Side-chain replacements in a minibinder against enoyl-(acyl carrier protein) reductase

The starting design is a 64-residue minibinder that lays a helix and a strand against enoyl-(acyl carrier protein) reductase from Bacillus sp. OK048. Nothing here is measured: all structures and binding effects are computed predictions.

Target sequence: MLRHPTQPEPRCIYLLQNDLFVPLFRVKLGVRQFLHLQQSLPRLQPMQAAAKVMKEQGSGKIINLASVAGAVGDLGISSYTASKAAVINLTRSLALEWVRYGIQVNAMGPAYIETEMNRVELSNPKVREKIVGKTPMNRLGVADELAGVAILLASDASNYMTGQTVFVDGGWLAQ

Starting binder: LSGLTPEEYKRQKALDREIMKPLVDFIQDYAKENGKHLPVIIQAPLGVFFVVDGDDVKFYDKDE

The predicted pose of the binder on its target:
Amino acid sequence: MLRHPTQPEPRCIYLLQNDLFVPLFRVKLGVRQFLHLQQSLPRLQPMQAAAKVMKEQGSGKIINLASVAGAVGDLGISSYTASKAAVINLTRSLALEWVRYGIQVNAMGPAYIETEMNRVELSNPKVREKIVGKTPMNRLGVADELAGVAILLASDASNYMTGQTVFVDGGWLAQ
Amino acid sequence: LSGLTPEEYKRQKALDREIMKPLVDFIQDYAKENGKHLPVIIQAPLGVFFVVDGDDVKFYDKDE
Repeated sequence: MLRHPTQPEPRCIYLLQNDLFVPLFRVKLGVRQFLHLQQSLPRLQPMQAAAKVMKEQGSGKIINLASVAGAVGDLGISSYTASKAAVINLTRSLALEWVRYGIQVNAMGPAYIETEMNRVELSNPKVREKIVGKTPMNRLGVADELAGVAILLASDASNYMTGQTVFVDGGWLAQ
Repeated sequence: LSGLTPEEYKRQKALDREIMKPLVDFIQDYAKENGKHLPVIIQAPLGVFFVVDGDDVKFYDKDE
């Protein structure tokens, strides 16, 4: 919610909010010199236009990408875990702000999914065994295994779900 | 975040984009098969997001 920006916020809060969600979730920094570059960026116009259409239609879906790292910590990734924890709780707040527009705001929280970026790292058997060994299902997920939650959160099947994070994690958080 | 190196910052954005891209594809395929128009915003930290509006999909990165 960006109506009536309020009092200046501490720098720590600004850094988290400014880094996490630029156009819909950005909280205006009260100290003008920190905000001078953030207004009216042309790259954000299509997102603002899409949100306006959702509001006018009285329906729409927003899916935030969280992580298991937002619900549990791990060594050596404190900035990542902090950013994903912020996603989870911002999803709750923004869901409440957007209820009146008929828009649901939810998050998906994957654990370790095979990607092109981590393929080289995971080709090391020791790294792979460590991750797999910490995963109750004893394997990584694949992108296709996220499809059901993506479709659920994008479709009318989730019209009564808002503010939730759905984890697809091979049991990571159940332990 | 003040603890991220430039390399870590770029890696997080790229990883999140790589996870989101197939989600866009699944949503588009579902919408097409069912004759739906489902405007969806999918977003991640650090200003990376997709706007999906039927067949029109746009990717945005606040730093590009």

The binder's first strand pairs through I41 and Q43 with the backbone of target K61, I63 and L65. Its helix sets I19, M20, L23, F26, I27 and Y30 on a mostly nonpolar surface that includes target L65, M108, A150 and I151. Earlier in the helix, R11 and D16 form salt bridges with target E121 and K84, while E18 hydrogen-bonds to target residues T115 through M117. Each variant is built on the incumbent, the best design so far.

1. L4Y/M20I weakens predicted binding. In the N-terminal loop, Y4 still rests on target S79 and adds a hydrogen bond to target S83, but binder Q12 loses its own bond to that serine. Helix residue I20 meets target L65 as methionine does. The new bond looks like a trade with no net gain.

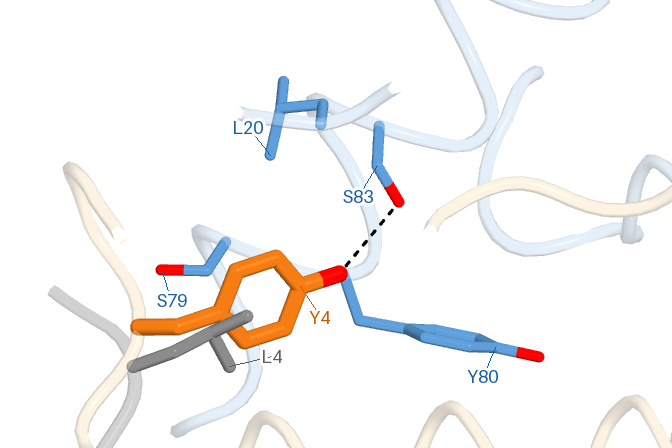
L4Y, with the old side chain gray, the new one orange, and target L20, S79, Y80 and S83 blue. Each close-up shows one of several predicted models, with close polar atoms joined by dashes; only those that persist from model to model count as bonds in the text.

2. In the I42Q/Q43L variant, the modelled association with the target is far weaker than in the incumbent. Position 43 loses its backbone pairing with target I63 and L65 and its hydrogen bond to target N64. Binder Q42 now pairs with target K61 and I63, suggesting that the strand has slipped out of register.

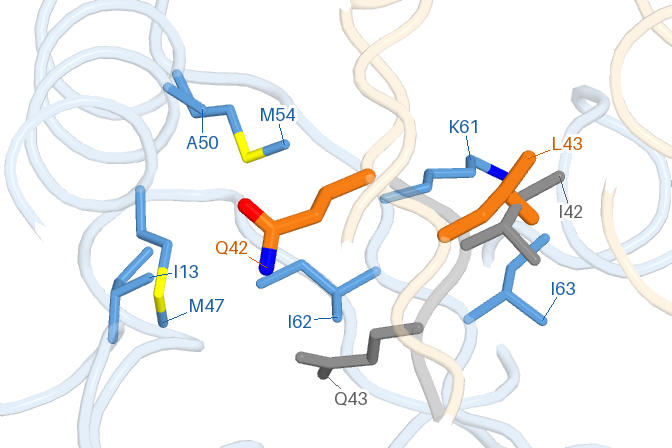
I42Q/Q43L near target M47, K61 and I63, with the old binder laid onto the new pose.

3. With Q12Y/D63Q installed, the design is expected to be a far inferior binder. In the incumbent, helix residue Q12 lies against target Y80 and hydrogen-bonds to target S83, while loop residue D63 only grazes target R43. The variant cannot be placed reliably, so crowding by the larger tyrosine is only a guess.

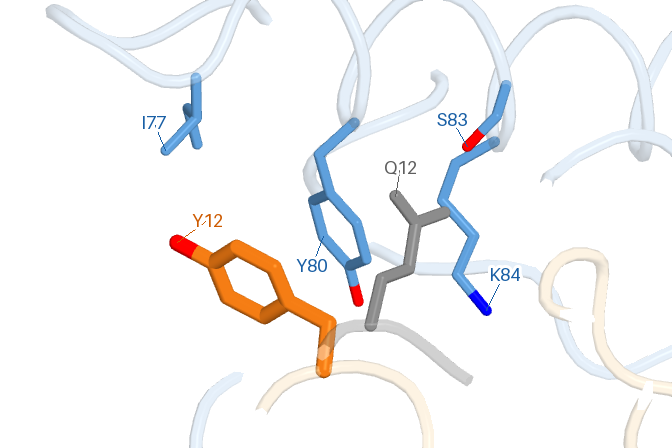
Q12Y with target I77, Y80, S83 and K84.

4. E18K/V40F/D63A renders the binder far less potent in the prediction. K18 loses the glutamate's hydrogen bonds to target T115 and the backbone of target E116 and M117. That is a plausible cause, since lysine cannot accept bonds from backbone amides. However, the pose also shifts, and strand residue F40 drops target I63. Binder A63 stays peripheral.

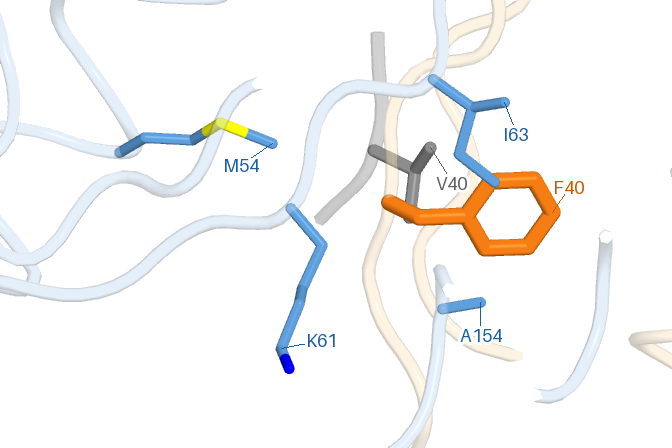
V40F with target M54, K61, I63 and A154.

5. With G47S/Y60F in place, the binder is predicted to fall far short of the incumbent. Originally, G47 in the second strand brushes target D19 and L20, and Y60 in the third sits on target P46. No dependable bound structure emerges, so contacts cannot tell us whether the lost glycine or the lost hydroxyl matters more.

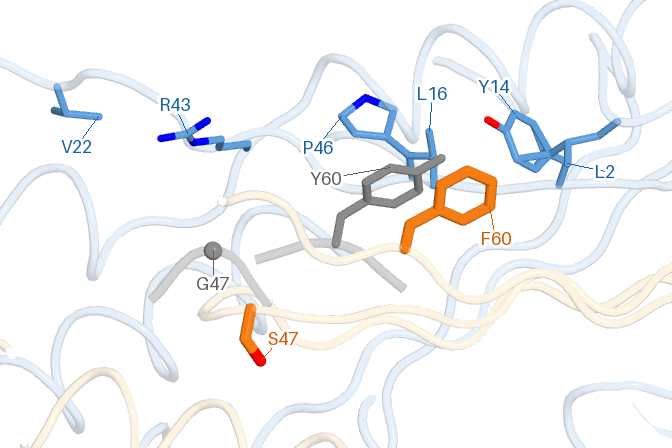
G47S/Y60F with target Y14, V22, R43 and P46.

6. L1F/D16N/F26D greatly weakens computed binding. At the N-terminus, F1 loses a backbone bond to target D19. In the helix, neutral N16 gives up the salt bridge to target K84, and D26 leaves the ring's site on target A143, D144 and A147 for target I151. Removing a charge pair and putting a carboxylate on a nonpolar surface could both be costly.

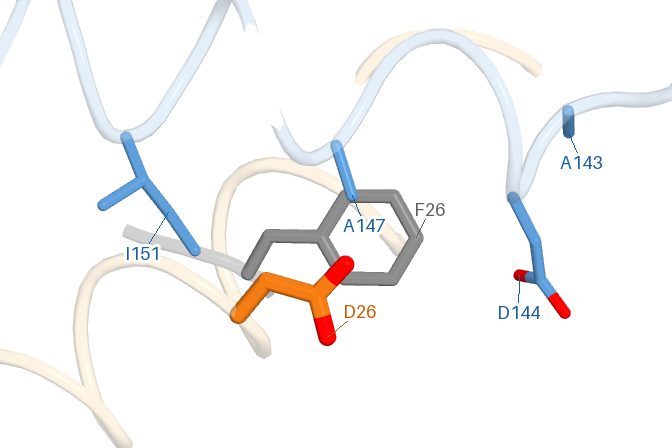
F26D with target A143, D144, A147 and I151.

7. In the G3D/P45E/K62I variant, predicted binding is stronger, making this the new incumbent. All three replacements sit in loops. Like the proline, E45 touches target K84 and V87, but it adds a salt bridge to that lysine and a hydrogen bond to target S83. Position 62 moves from target V22 to target R43 and L44, while D3 finds no stable partner. The gains apparently outweigh losing binder D16's bridge to target K84 as the pose shifts.

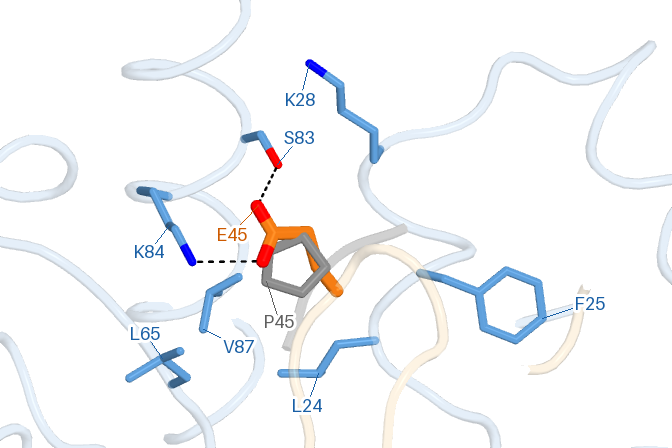
P45E with target L24, S83, K84 and V87.

8. With I27V/Y60F installed, the design is modelled as a much poorer binder. V27 still meets target A150 and A154, and F60 still meets target P46, so local contacts explain little. The pose shifts, separating binder I19 from target L65 and binder I41 from target M47. Y60F also features in variant 5, which makes it suspect without isolating it.

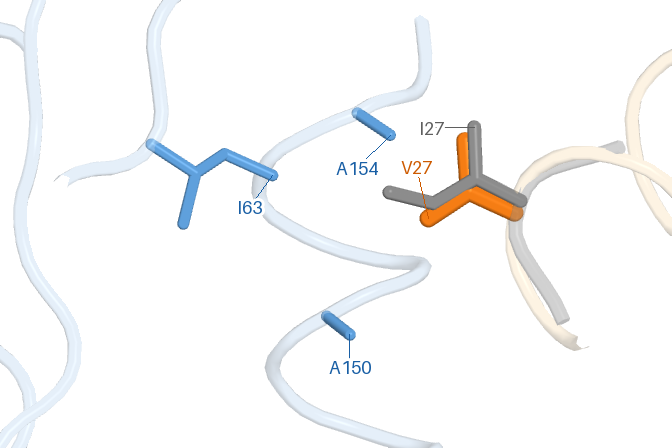
I27V with target I63, A150 and A154.

9. R11A/Q43R lowers the binder's predicted potency. A11 cannot form the helix's salt bridge to target E121, and nearby binder L15 lets go of target M117. The new strand arginine preserves the backbone pairing and the bond to target N64. The lost bridge is the more visible cost, though arginine may also fit poorly among target L20, L24 and M47.

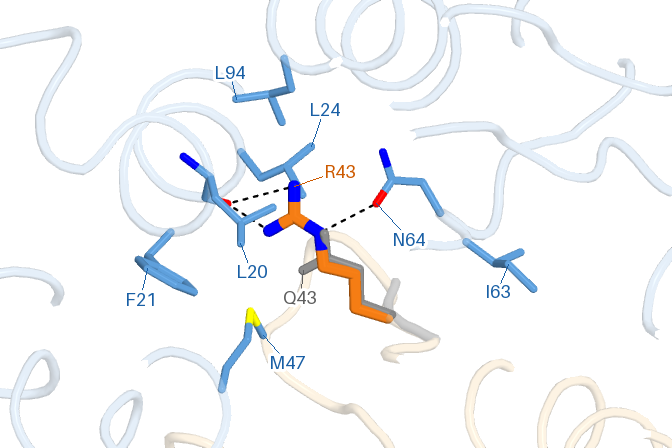
Q43R with target L20, F21, L24, M47 and N64.

10. With L4P/L46I in place, the modelled binder underperforms the incumbent by a wide margin. Neither loop leucine has a steady partner in the incumbent, whereas P4 skims target S79 and I46 reaches target D19. Binder E45 loses target V87. Proline and branched isoleucine may restrict the loops unfavorably, but the contacts do not explain so large a drop.

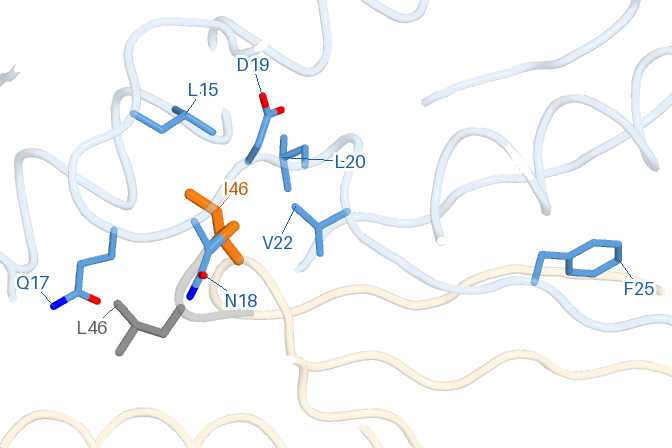
L46I with target N18, D19, L20 and F25.

11. P22L/V40F improves predicted binding, and both replacements carry forward. L22 touches target A143 more lightly than proline does, and F40 retains valine's partners, target K61 and A154. The pose shifts, and binder D3 gains hydrogen bonds to target S78. Removing a proline may relax the helix, though neither replacement is tested alone. Evidently F40 can be accommodated, which points toward the other changes in variant 4.

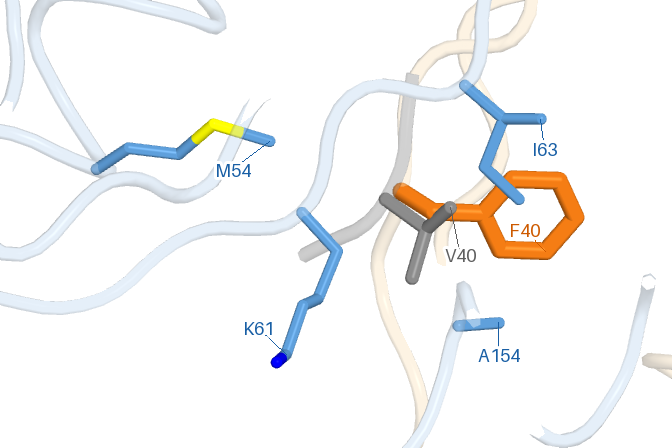
V40F beside target M54, K61, I63 and A154.

12. In the L23D/F49H variant, the computed grip on the target is far weaker. D23 stays against target M108 and A150 but loses target L146, probably burying a charge without a partner. In the second strand, H49 trades the phenylalanine's contact with target M47 for target P46. Both replacements make a hydrophobic contact more polar.

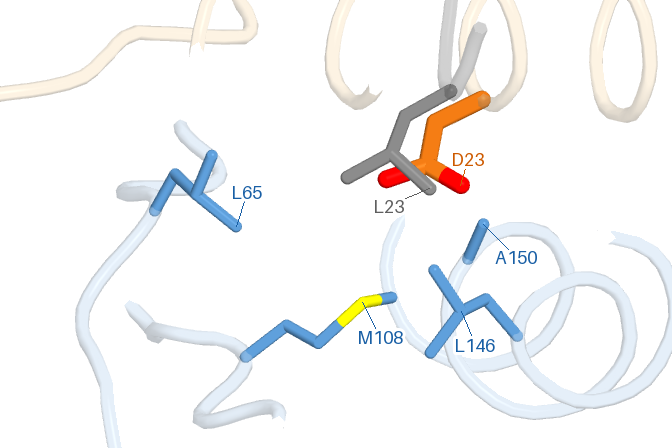
L23D with target L65, M108, L146 and A150.

13. With R11F/E18R installed, the design is predicted to be a roughly equivalent binder, so the incumbent stays. F11 gives up the bridge to target E121 and lies on target M117. R18 loses the glutamate's hydrogen bonds but forms a salt bridge with target E116. These new contacts may compensate, whereas K18 in variant 4 finds no such partner.

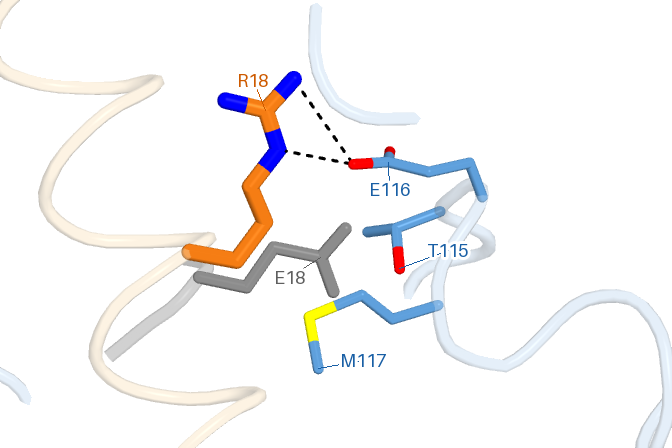
E18R with target T115, E116 and M117.

14. D3G/Y9R/I62P leaves modelled potency about the same and is not kept. G3 loses the hydrogen bonds to target S78 and S79, helix residue R9 leaves target S79 and Y80, and P62 loses a backbone bond to target R43. Binder S2 and Q12 pick up bonds to target S78 and Y80, respectively, suggesting that this end has alternative ways to settle.

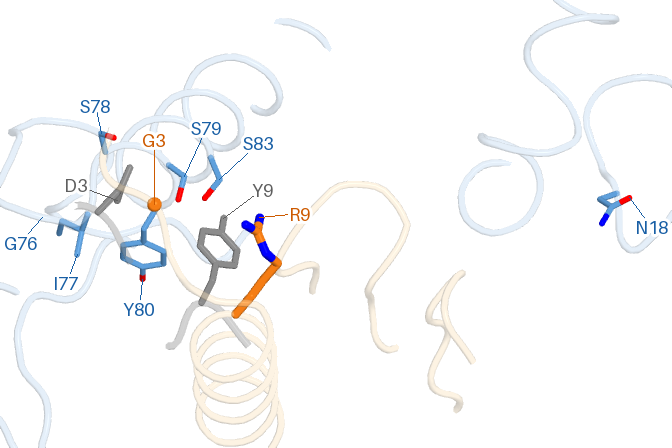
D3G/Y9R with target S78, S79 and Y80.

15. With L4F/I19V/L23M in place, the binder is expected to roughly match the incumbent, which is retained. F4 keeps target I77 and adds target Y80 but loses a backbone bond to target G76. V19 still covers target L65, and M23 holds target M108 and A150, though not L146. These sites seem to tolerate some reshaping when the side chains stay nonpolar.

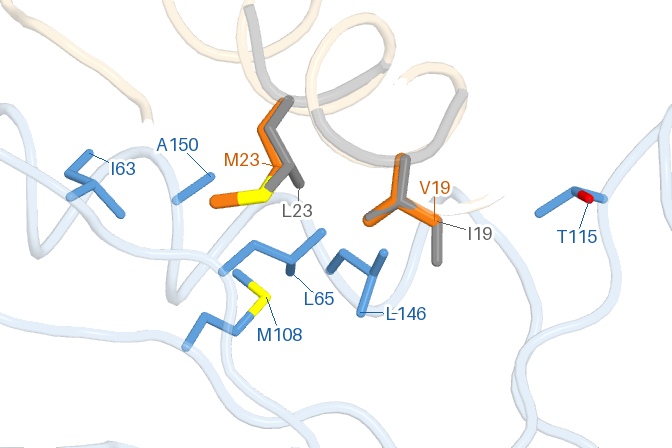
I19V/L23M with target L65, M108, L146 and A150.

16. P39K/A44S improves computed binding and becomes the incumbent. Where proline only grazes target K61, K39 pairs with its backbone, lies along target M54 and Q57, and hydrogen-bonds to that glutamine. Lysine has the backbone NH that proline lacks, which may help extend the strand pairing. S44, like alanine, makes only light contact, but neighboring E45 regains its bond to target S83 in the shifted pose, so either replacement could contribute.

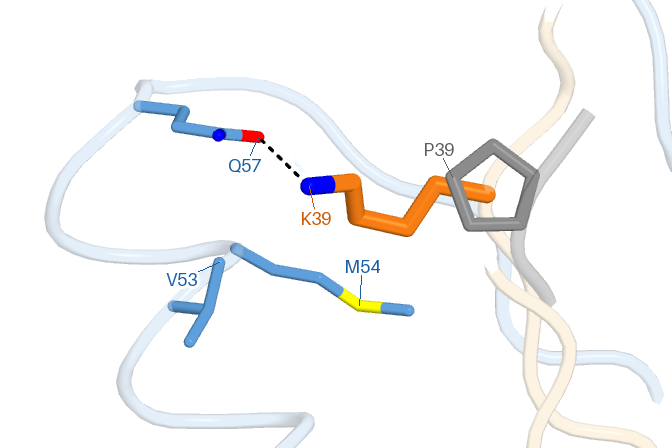
P39K with target V53, M54 and Q57.

17. In the I27W/I62Y variant, predicted binding is far weaker than in the incumbent. W27 adds target I151 to the existing contacts with target A150 and A154. Y62 keeps only target L44, losing target Y14, S40 and R43, and binder K39 loses its backbone pairing. The bulky rings may keep the binder from seating fully.

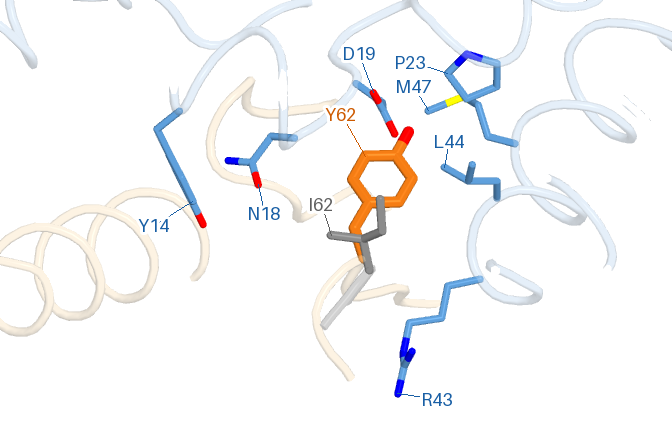
I62Y with target Y14, R43, L44 and M47.

18. With F40V/Q43K installed, the design is computed to be about as good a binder, and the incumbent stands. V40 keeps target K61 and A154 and adds target I63. K43 preserves the glutamine's backbone pairing, its bond to target N64 and its contacts with target F21 and M47, which probably explains the tolerance.

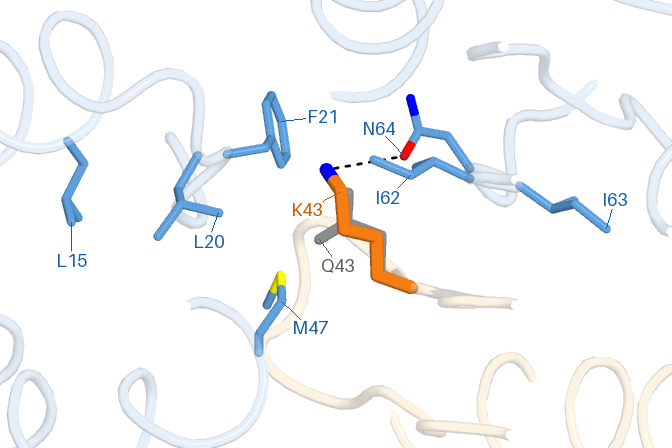
Q43K with target F21, M47, I63 and N64.

The best design overall is variant 16. It carries G3D/P22L/P39K/V40F/A44S/P45E/K62I, has a confidently modelled interface, and is predicted to bind far better than the start.

Final binder: LSDLTPEEYKRQKALDREIMKLLVDFIQDYAKENGKHLKFIIQSELGVFFVVDGDDVKFYDIDE

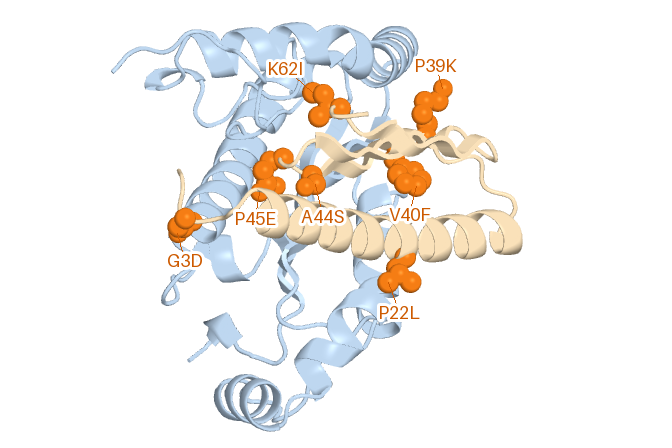
The final complex, with the target pale blue, the binder pale orange, and side chains that differ from the start as orange spheres.

The predictions favor a binder whose strand stays in register, with positions 39, 41 and 43 pairing along target K61, I63 and L65. Lysine appears to suit position 39, and either valine or phenylalanine fits at 40. Long polar side chains at 43 preserve the bond to target N64. On the helix, the favored designs keep 19, 20, 23, 26 and 27 nonpolar, with isoleucine at 27.

Around that core, the models favor glutamate at 45 facing target S83 and K84, and isoleucine at 62 against target R43 and L44. The best design also retains binder D16 beside target K84, and binder R11 and E18 against target T115 through E121, although the F11/R18 pair does about as well. Every predicted improvement includes replacing a proline, at 22, 39 or 45, always alongside other changes.

The things to avoid, as far as combined replacements can show, are carboxylates at 23 or 26, resizing 27, reversing the nonpolar and polar pattern at 42 and 43, dropping the Y60 hydroxyl, and removing a polar contact without supplying another interaction in its place.